# Nanobody substitutions against a VRR-NUC domain-containing protein

The target was a VRR-NUC domain-containing protein.

Target sequence: MERERDIEKYLKAQVEEMGGLFMKFVSPGNDGVPDRIAIMPGGHVWFVELKTSKGRTTAIQEWQIEQLKKRDVPAIVVKGMIGARVFIETLRDEQDGLL

Starting nanobody, numbered sequentially along the chain: QVQLVESGGGLVQAGGSLRLSCAASGFTFIILLTGWYRQAPGKQRELVAAIFKNGSIHYADFVKGRFTISRGNAKNTVYLQMNSLSVEDTAVYYCATETLDKTTRKESEYWGQGTQVTVSS

The predicted pose of the binder on its target:
Amino acid sequence: MERERDIEKYLKAQVEEMGGLFMKFVSPGNDGVPDRIAIMPGGHVWFVELKTSKGRTTAIQEWQIEQLKKRDVPAIVVKGMIGARVFIETLRDEQDGLL
Amino acid sequence: QVQLVESGGGLVQAGGSLRLSCAASGFTFIILLTGWYRQAPGKQRELVAAIFKNGSIHYADFVKGRFTISRGNAKNTVYLQMNSLSVEDTAVYYCATETLDKTTRKESEYWGQGTQVTVSS
């Protein structure tokens, strides 16, 4: 049984191992904002919407992610443990200067 | 825009083999993950196999060594070799990618139209 809390624990551990911070993000009055933020060494920030493999983003969540992307702020939907592994490898490549 | 084209589906007898191909084309992007999914009538779509940018591979438990995912980097093509097929493998098989635009860092998910695999007894 895949649970969001297990995915979050994996992400937090991996981000911290790289010297980053993985935090909840809340913006009262702004429905649909990504619910996590990853802050990496070198000043690299990613907004993260965390879902299980079967979770769906809502229209307002998609709109908020697009607003961030329009301003060149990285934002990603992480779906399941597979998505989490993809995200962690992307962060690692960024830290290594491979992006 | 990224386009995914699946091929290789068809009718095959139980115990037989098929090789599915997924060709990706489009503008500048990084492919983070390519996966094969399947959906049988009345069932939820389920992951079959995935290959990550770094080359690591994940298989669903039901694969049990019968399928092999691989990548031909020169053509942005991903293959699924399916051996020892059974009637339980009958489904529409979809290719999907997770991509990243290098410039905007915009993540996107793209799906093919699907290819039918039918296994007869």
């Amino acid at each position: 049984m895949e649970r969001e809390r297990d995915i979050e624990k994996y992400l937090k551990a991996q981000v911290e191992e790289m010297g980053g911070l993985f935090m909840k993000f809340v913006s009262p009055g702004n429905d649909g904002v990504p619910d996590r933020i990853a802050i990496m060494p070198g000043g690299h920030v990613w907004f993260v919407e965390l879902k299980t493999s079967k979770g769906r983003t809502t229209a307002i969540q998609e709109w908020q992610i697009e607003q961030l992307k329009k301003r060149d702020v990285p934002a990603i939907v992480v779906k399941g443990m597979i998505g989490a592994r993809v995200f962690i490898e992307t962060l690692r490549d960024e830290q290594d200067g491979l992006l | 825009q990224v386009q995914l084209v699946e091929s290789g589906g068809g009718l095959v007898q139980a115990g037989g083999s098929l090789r599915l191909s997924c060709a990706a084309s489009g503008f500048t992007f990084i492919i983070l993950l390519t996966g094969w999914y399947r959906q049988a009538p009345g069932k939820q779509r389920e992951l079959v196999a995935a290959i990550f940018k770094n080359g690591s591979i994940h298989y669903a438990d039901f694969v049990k060594g019968r399928f092999t995912i691989s990548r031909g980097n020169a053509k942005n093509t991903v293959y699924l070799q399916m051996n020892s097929l059974s009637v339980e493998d009958t489904a529409v098989y979809y290719c999907a990618t997770e991509t990243l635009d290098k410039t905007t860092r915009k993540e996107s998910e793209y799906w093919g139209q699907g290819t039918q695999v039918t296994v007869s007894s």

All structures and binding effects described here were predicted by computation, not measured in a laboratory.

## Design 1: L32F

L32F moved predicted binding downward from the starting design. Leu32, in the binder's CDR1, had rested against Val86 on a target helix. The phenylalanine variant could not be placed reliably, so its contacts offered no explanation, but simply enlarging this hydrophobic side chain to an aromatic ring did not help.

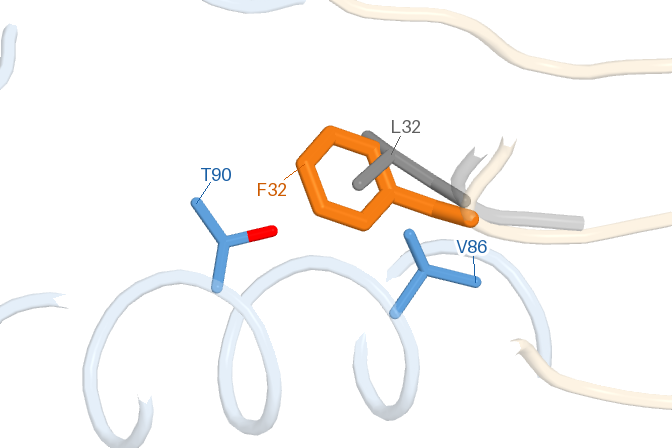
L32F near target Val86 and Thr90, with the old side chain in gray, the new one in orange and target residues in blue. These views use one predicted model apiece and draw its polar contacts as dashes; the discussion ignores those that don't recur across predictions.

## Design 2: L100R

Variant L100R, modelled against the target, showed a loss in affinity relative to the start. The binder's Leu100, in CDR3, had made a nonpolar contact with Leu99 at the end of the target chain. No dependable structure emerged with arginine, whose charged tip may have been a poor partner for that leucine.

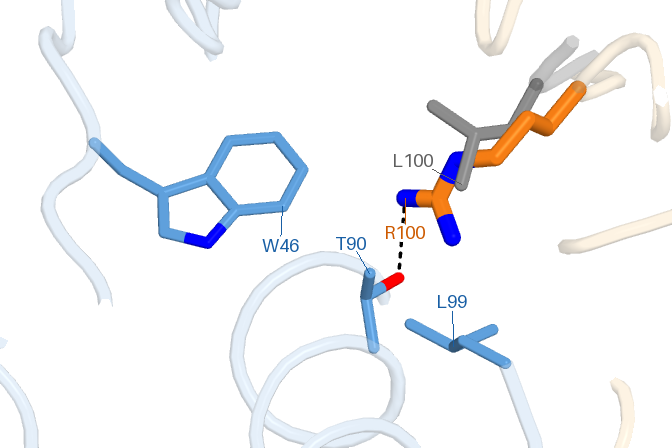
L100R beside target Trp46, Thr90 and Leu99.

## Design 3: K106D

Edited by K106D, the binder was predicted to hold the target about as strongly as before. Lys106 in CDR3 had lain against target Lys69, while the position of the aspartate was uncertain. Tolerance of a charge reversal suggested that the binder's lysine contributed little. The starting sequence remained the best design so far.

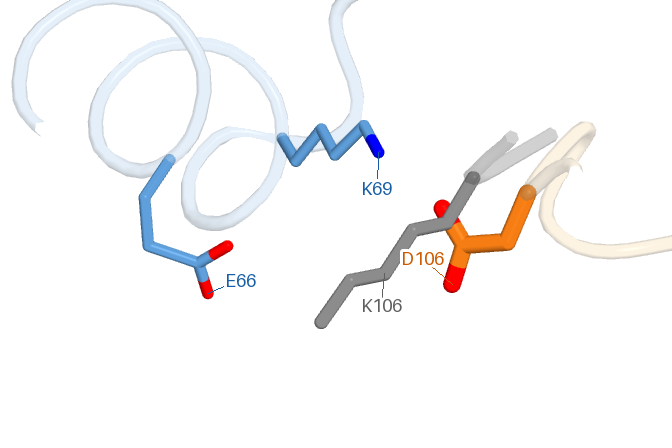
K106D with target Glu66 and Lys69.

## Design 4: F52W

F52W, placed in the starting design, appeared unfavorable to predicted binding. Phe52 in CDR2 had covered Ile82, Arg85 and Val86, which lie together on one face of a target helix. Tryptophan gave no trustworthy binding geometry. Its double ring may have been too bulky for the space that phenylalanine occupied.

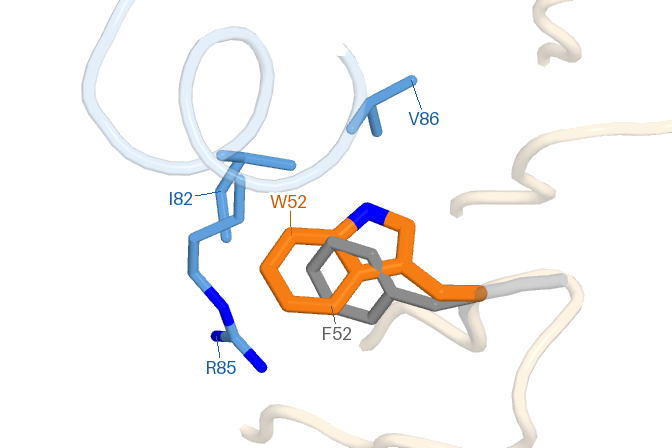
F52W laid onto the earlier design's pose, with target Ile82, Arg85 and Val86.

## Design 5: F52D

Once F52D was in the sequence, computed affinity was lower than at the start. Aspartate might in principle pair with target Arg85, but there was no reliable model to support that. The substitution probably cost the ring's contact with target Ile82 and Val86 and put a charge beside those nonpolar residues. Phe52 stayed.

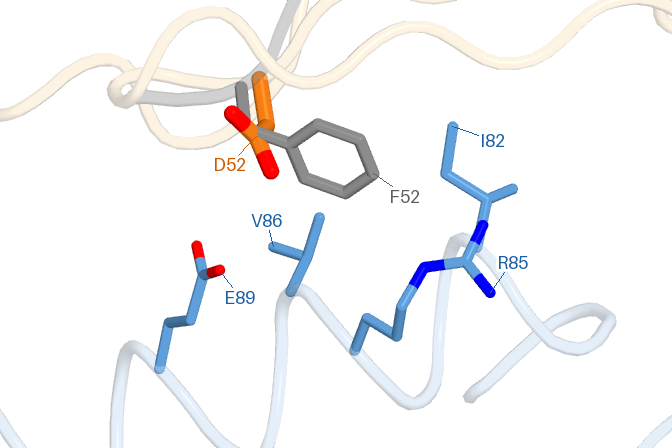
F52D near target Ile82, Arg85, Val86 and Glu89.

## Design 6: L32Y

Next came L32Y, which greatly helped predicted binding. Where leucine had touched only target Val86, Tyr32 extended along the helix over Val86, Glu89, Thr90 and Asp93, and formed a hydrogen bond to Asp93. Because phenylalanine had fared worse than leucine, the hydroxyl was the likely difference, perhaps anchoring the ring along the helix.

Other contacts shifted too. The binder's Ser56 gained a hydrogen bond to target Arg85, and its Asn54 settled against target Glu89, exchanging the earlier hydrogen bond for a backbone one. Binder Glu107 lost its backbone hydrogen bond to target Lys69. L32Y was carried forward as the best design so far.

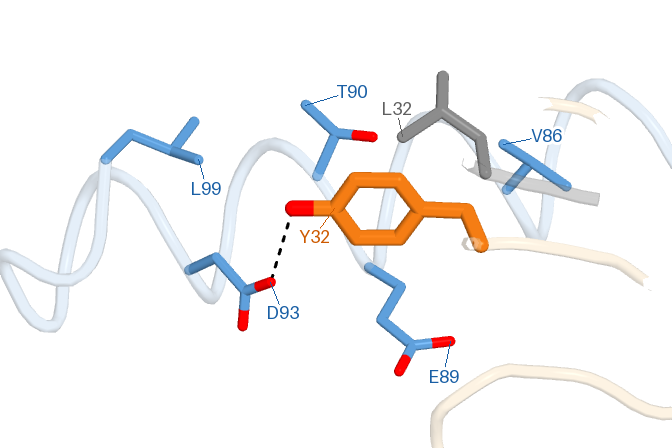
L32Y with target Val86, Glu89, Thr90, Asp93 and Leu99.

## Design 7: H58M

With H58M, predicted binding went down relative to the L32Y design. His58 in CDR2 had touched target Ile82, and methionine kept that contact while also reaching target Arg85. The contacts did not explain the decline, since touching more of the target brought no benefit here. His58 was retained.

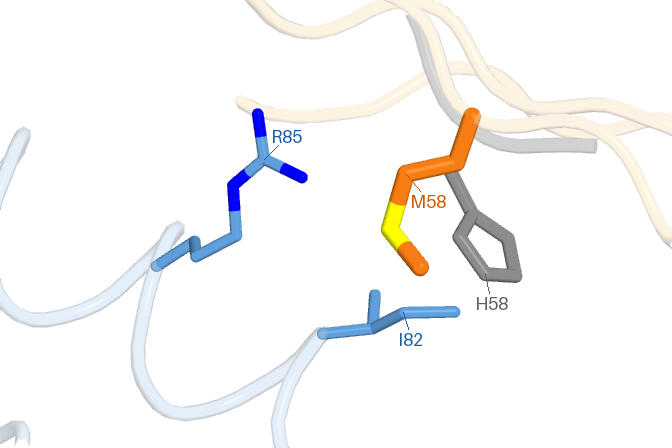
H58M beside target Ile82 and Arg85.

## Design 8: N54G

Variant N54G showed a large loss in predicted affinity against the best design so far. Glycine preserved the backbone hydrogen bond from this CDR2 position to target Glu89, but no longer nestled against that residue as asparagine had. Losing the side chain, and possibly loosening the loop, could account for the cost.

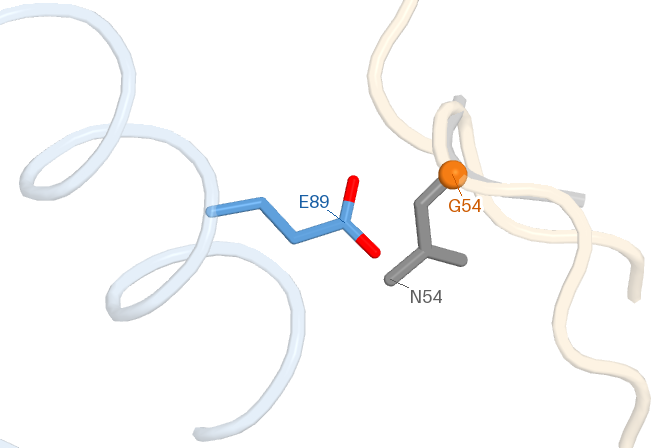
N54G next to target Glu89.

## Design 9: Y32H

Edited by Y32H, the binder was expected to bind far less strongly than with tyrosine. Tyr32 had spanned target Val86, Glu89, Thr90 and Asp93, whereas the histidine variant had no well-defined placement. Histidine is aromatic and can form hydrogen bonds, but it is shorter and may have been unable to reach Asp93. Tyrosine stayed.

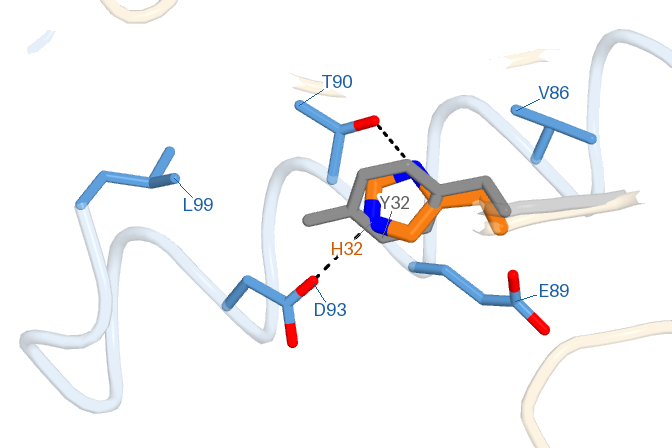
Y32H among target Val86, Glu89, Thr90, Asp93 and Leu99.

## Design 10: K106R

K106R, placed in the best design so far, appeared favorable to modelled binding. In the L32Y background, binder Lys106 had no consistent contact with the target. Arg106 formed a salt bridge with target Glu66 and lay against target Lys69. Its longer reach and broad guanidinium group probably allowed a pairing that lysine, despite the same charge, did not sustain. L32Y+K106R was carried forward.

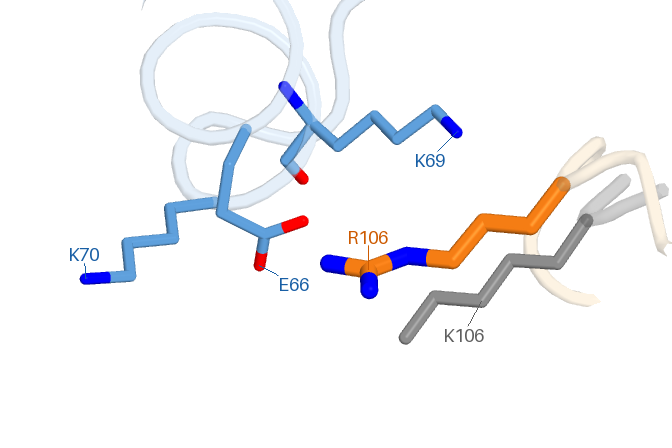
K106R with target Glu66, Lys69 and Lys70.

## Design 11: F52L

Once F52L was added to L32Y+K106R, predicted affinity was much lower. Leucine still met target Arg85 and Val86, but lost the contact that Phe52 had made with target Ile82. Hydrophobic character alone was apparently insufficient, and the flat phenyl ring seemed better shaped to span all three residues.

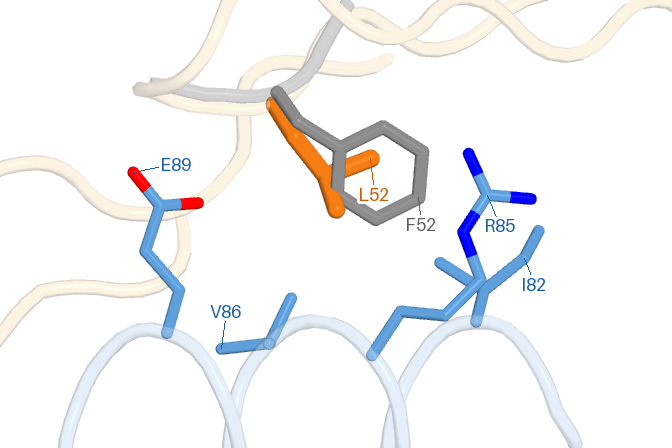
F52L beside target Ile82, Arg85, Val86 and Glu89.

## Design 12: R105V

As for R105V, it hurt predicted binding. In the best design so far, Arg105 in CDR3 had formed a salt bridge with target Glu94 and leaned on target Leu99. Valine gave up both and touched target Trp46 instead. That small nonpolar contact apparently did not make up for the charge pair and the longer side chain, and Arg105 was kept.

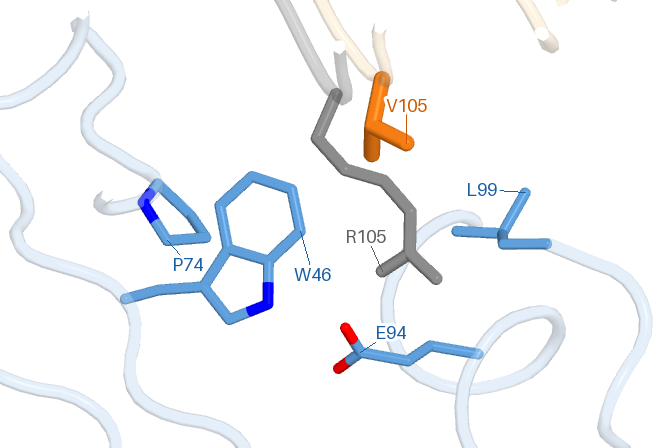
R105V near target Trp46, Pro74, Glu94 and Leu99.

## Design 13: N54G

N54G, this time made in L32Y+K106R, sent predicted binding downward, though less steeply than before. Binder Gly54 again kept the backbone hydrogen bond to target Glu89 without asparagine's close fit against it. Seeing the same direction in two backgrounds supported a role for the asparagine side chain.

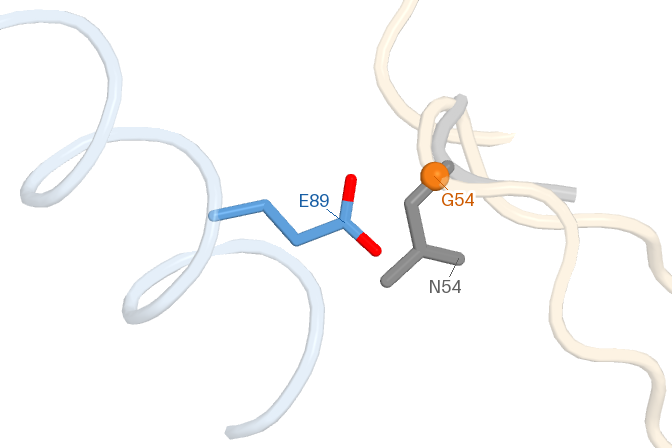
N54G with target Glu89.

## Design 14: K53H

Variant K53H, modelled against the target, showed a large loss in affinity relative to the best design so far. Lys53 in CDR2 had run alongside target Glu89 and formed a salt bridge with target Asp93. The histidine complex was too uncertain to interpret, but a shorter, mostly uncharged side chain would plausibly suit this acidic patch less well.

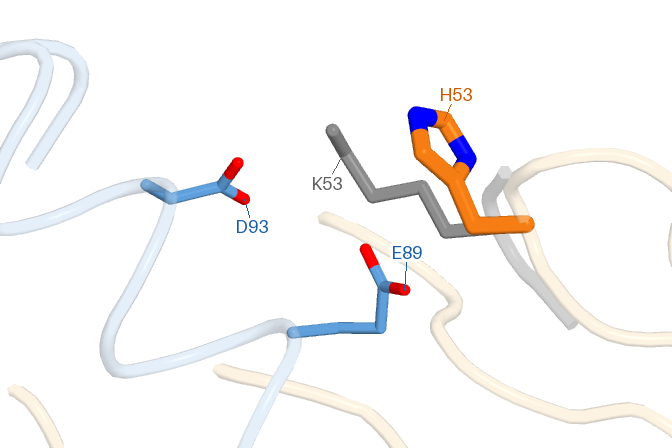
K53H beside target Glu89 and Asp93.

## Design 15: K53P

With K53P, the binder was predicted to bind far less strongly, and no credible bound arrangement emerged. Proline could not supply lysine's salt bridge to target Asp93, and it may also have distorted CDR2. The missing positive charge was the simplest explanation common to both substitutions at this position. Lys53 stayed.

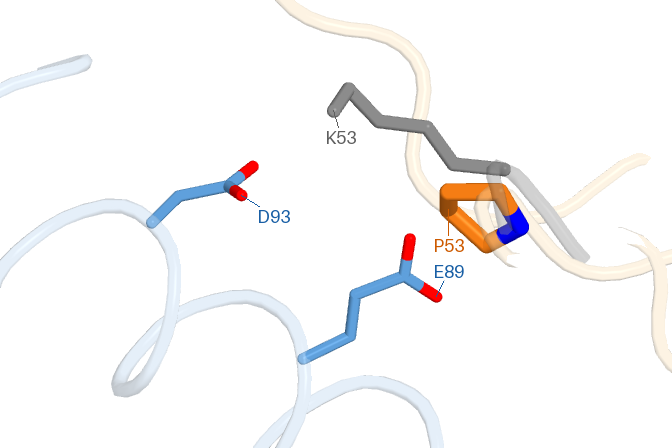
K53P laid onto the earlier design's pose, with target Glu89 and Asp93.

## Design 16: K102P

K102P, introduced into the best design so far, seemed favorable to computed binding. Lys102 in CDR3 had only grazed target Leu98, and proline made similarly faint contact with target Leu99. Nearby, binder Arg105 traded its contact with target Leu99 for one with target Pro74.

Direct contacts at position 102 did not explain the gain. Proline restricts the backbone, so it may have steadied CDR3 in a shape suited to the target. L32Y+K102P+K106R was carried forward.

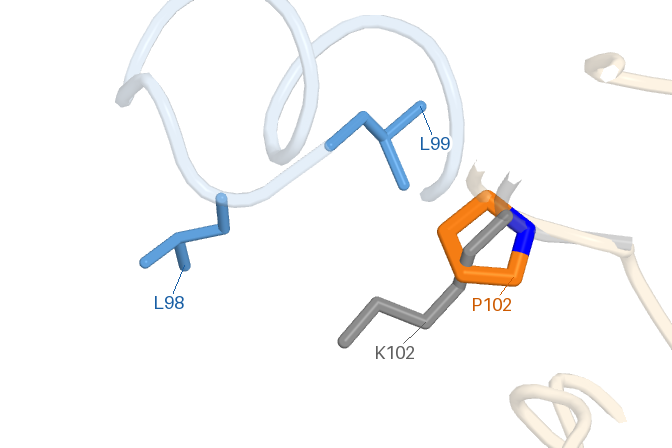
K102P near target Leu98 and Leu99.

## Design 17: N54K

Once N54K was in the sequence, expected affinity was lower than for the best design so far. Binder Lys54 stayed against target Glu89 and gained a salt bridge with target Asp93, but lost the backbone hydrogen bond to Glu89. The binder's Lys53 also lost contact with Glu89, while its Phe52 gained it. Asp93 already had Tyr32 and Lys53 as partners, so another may have added too little to offset the disturbance.

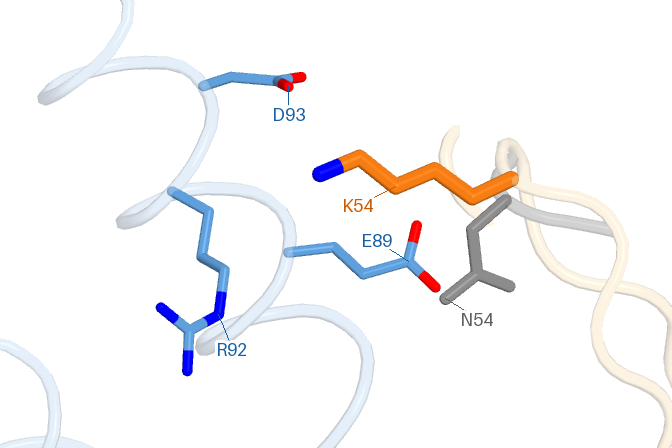
N54K with target Glu89, Arg92 and Asp93.

## Design 18: F52Y

F52Y, for its part, badly hurt predicted binding compared with the best design so far. Binder Phe52 had sat over target Ile82, Arg85 and Val86, and the tyrosine variant could not be positioned with confidence. The added hydroxyl may have been crowded or buried without a partner, unlike that of binder Tyr32, which reached target Asp93. Phe52 was kept.

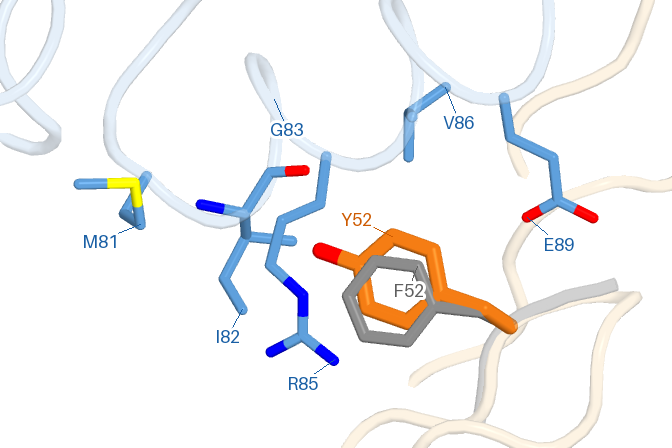
F52Y laid onto the earlier design's pose, with target Met81, Ile82, Gly83, Arg85, Val86 and Glu89.

## The resulting design

The best design overall was L32Y+K102P+K106R. It ranked far above the start in predicted binding, and its interface was modelled with confidence.

Final sequence: QVQLVESGGGLVQAGGSLRLSCAASGFTFIIYLTGWYRQAPGKQRELVAAIFKNGSIHYADFVKGRFTISRGNAKNTVYLQMNSLSVEDTAVYYCATETLDPTTRRESEYWGQGTQVTVSS

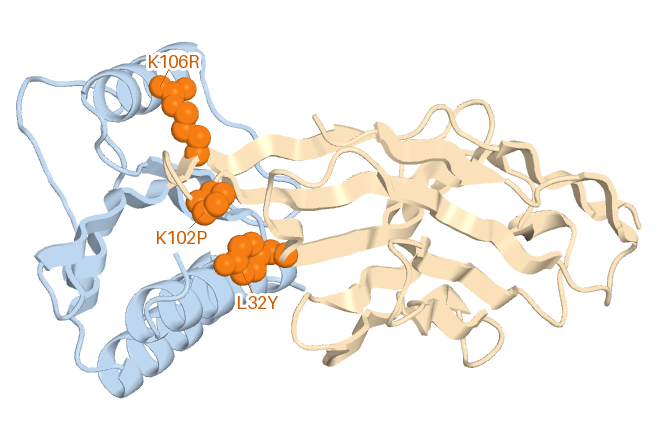
The whole final complex, with the target in pale blue, the binder in pale orange and the side chains that differ from the start as orange spheres.

## What the predictions favored

The predictions favored a binder whose CDR1 and CDR2 followed the chemistry of the target's helical stretch from Ile82 to Glu94. At its nonpolar end, binder Leu33 and Phe52 covered target Ile82 and Val86, with binder His58 also on Ile82. Position 52 called for phenylalanine, as tryptophan, aspartate, leucine and tyrosine all fared worse. Toward the acidic end, the preferred binder residues were Tyr32 and Lys53, both engaging target Asp93, and Asn54, fitted against target Glu89.

In CDR3, the predictions favored arginines at 105 and 106, paired with target Glu94 and Glu66 respectively, and a nonpolar Leu100 against target Thr90 and Leu99. Proline suited binder position 102, where there was little direct contact to lose.

The binder substitutions to avoid were phenylalanine or histidine at 32, changes in the size or polarity of Phe52, loss of positive charge at 53 or 105, glycine or lysine at 54, methionine at 58 and arginine at 100.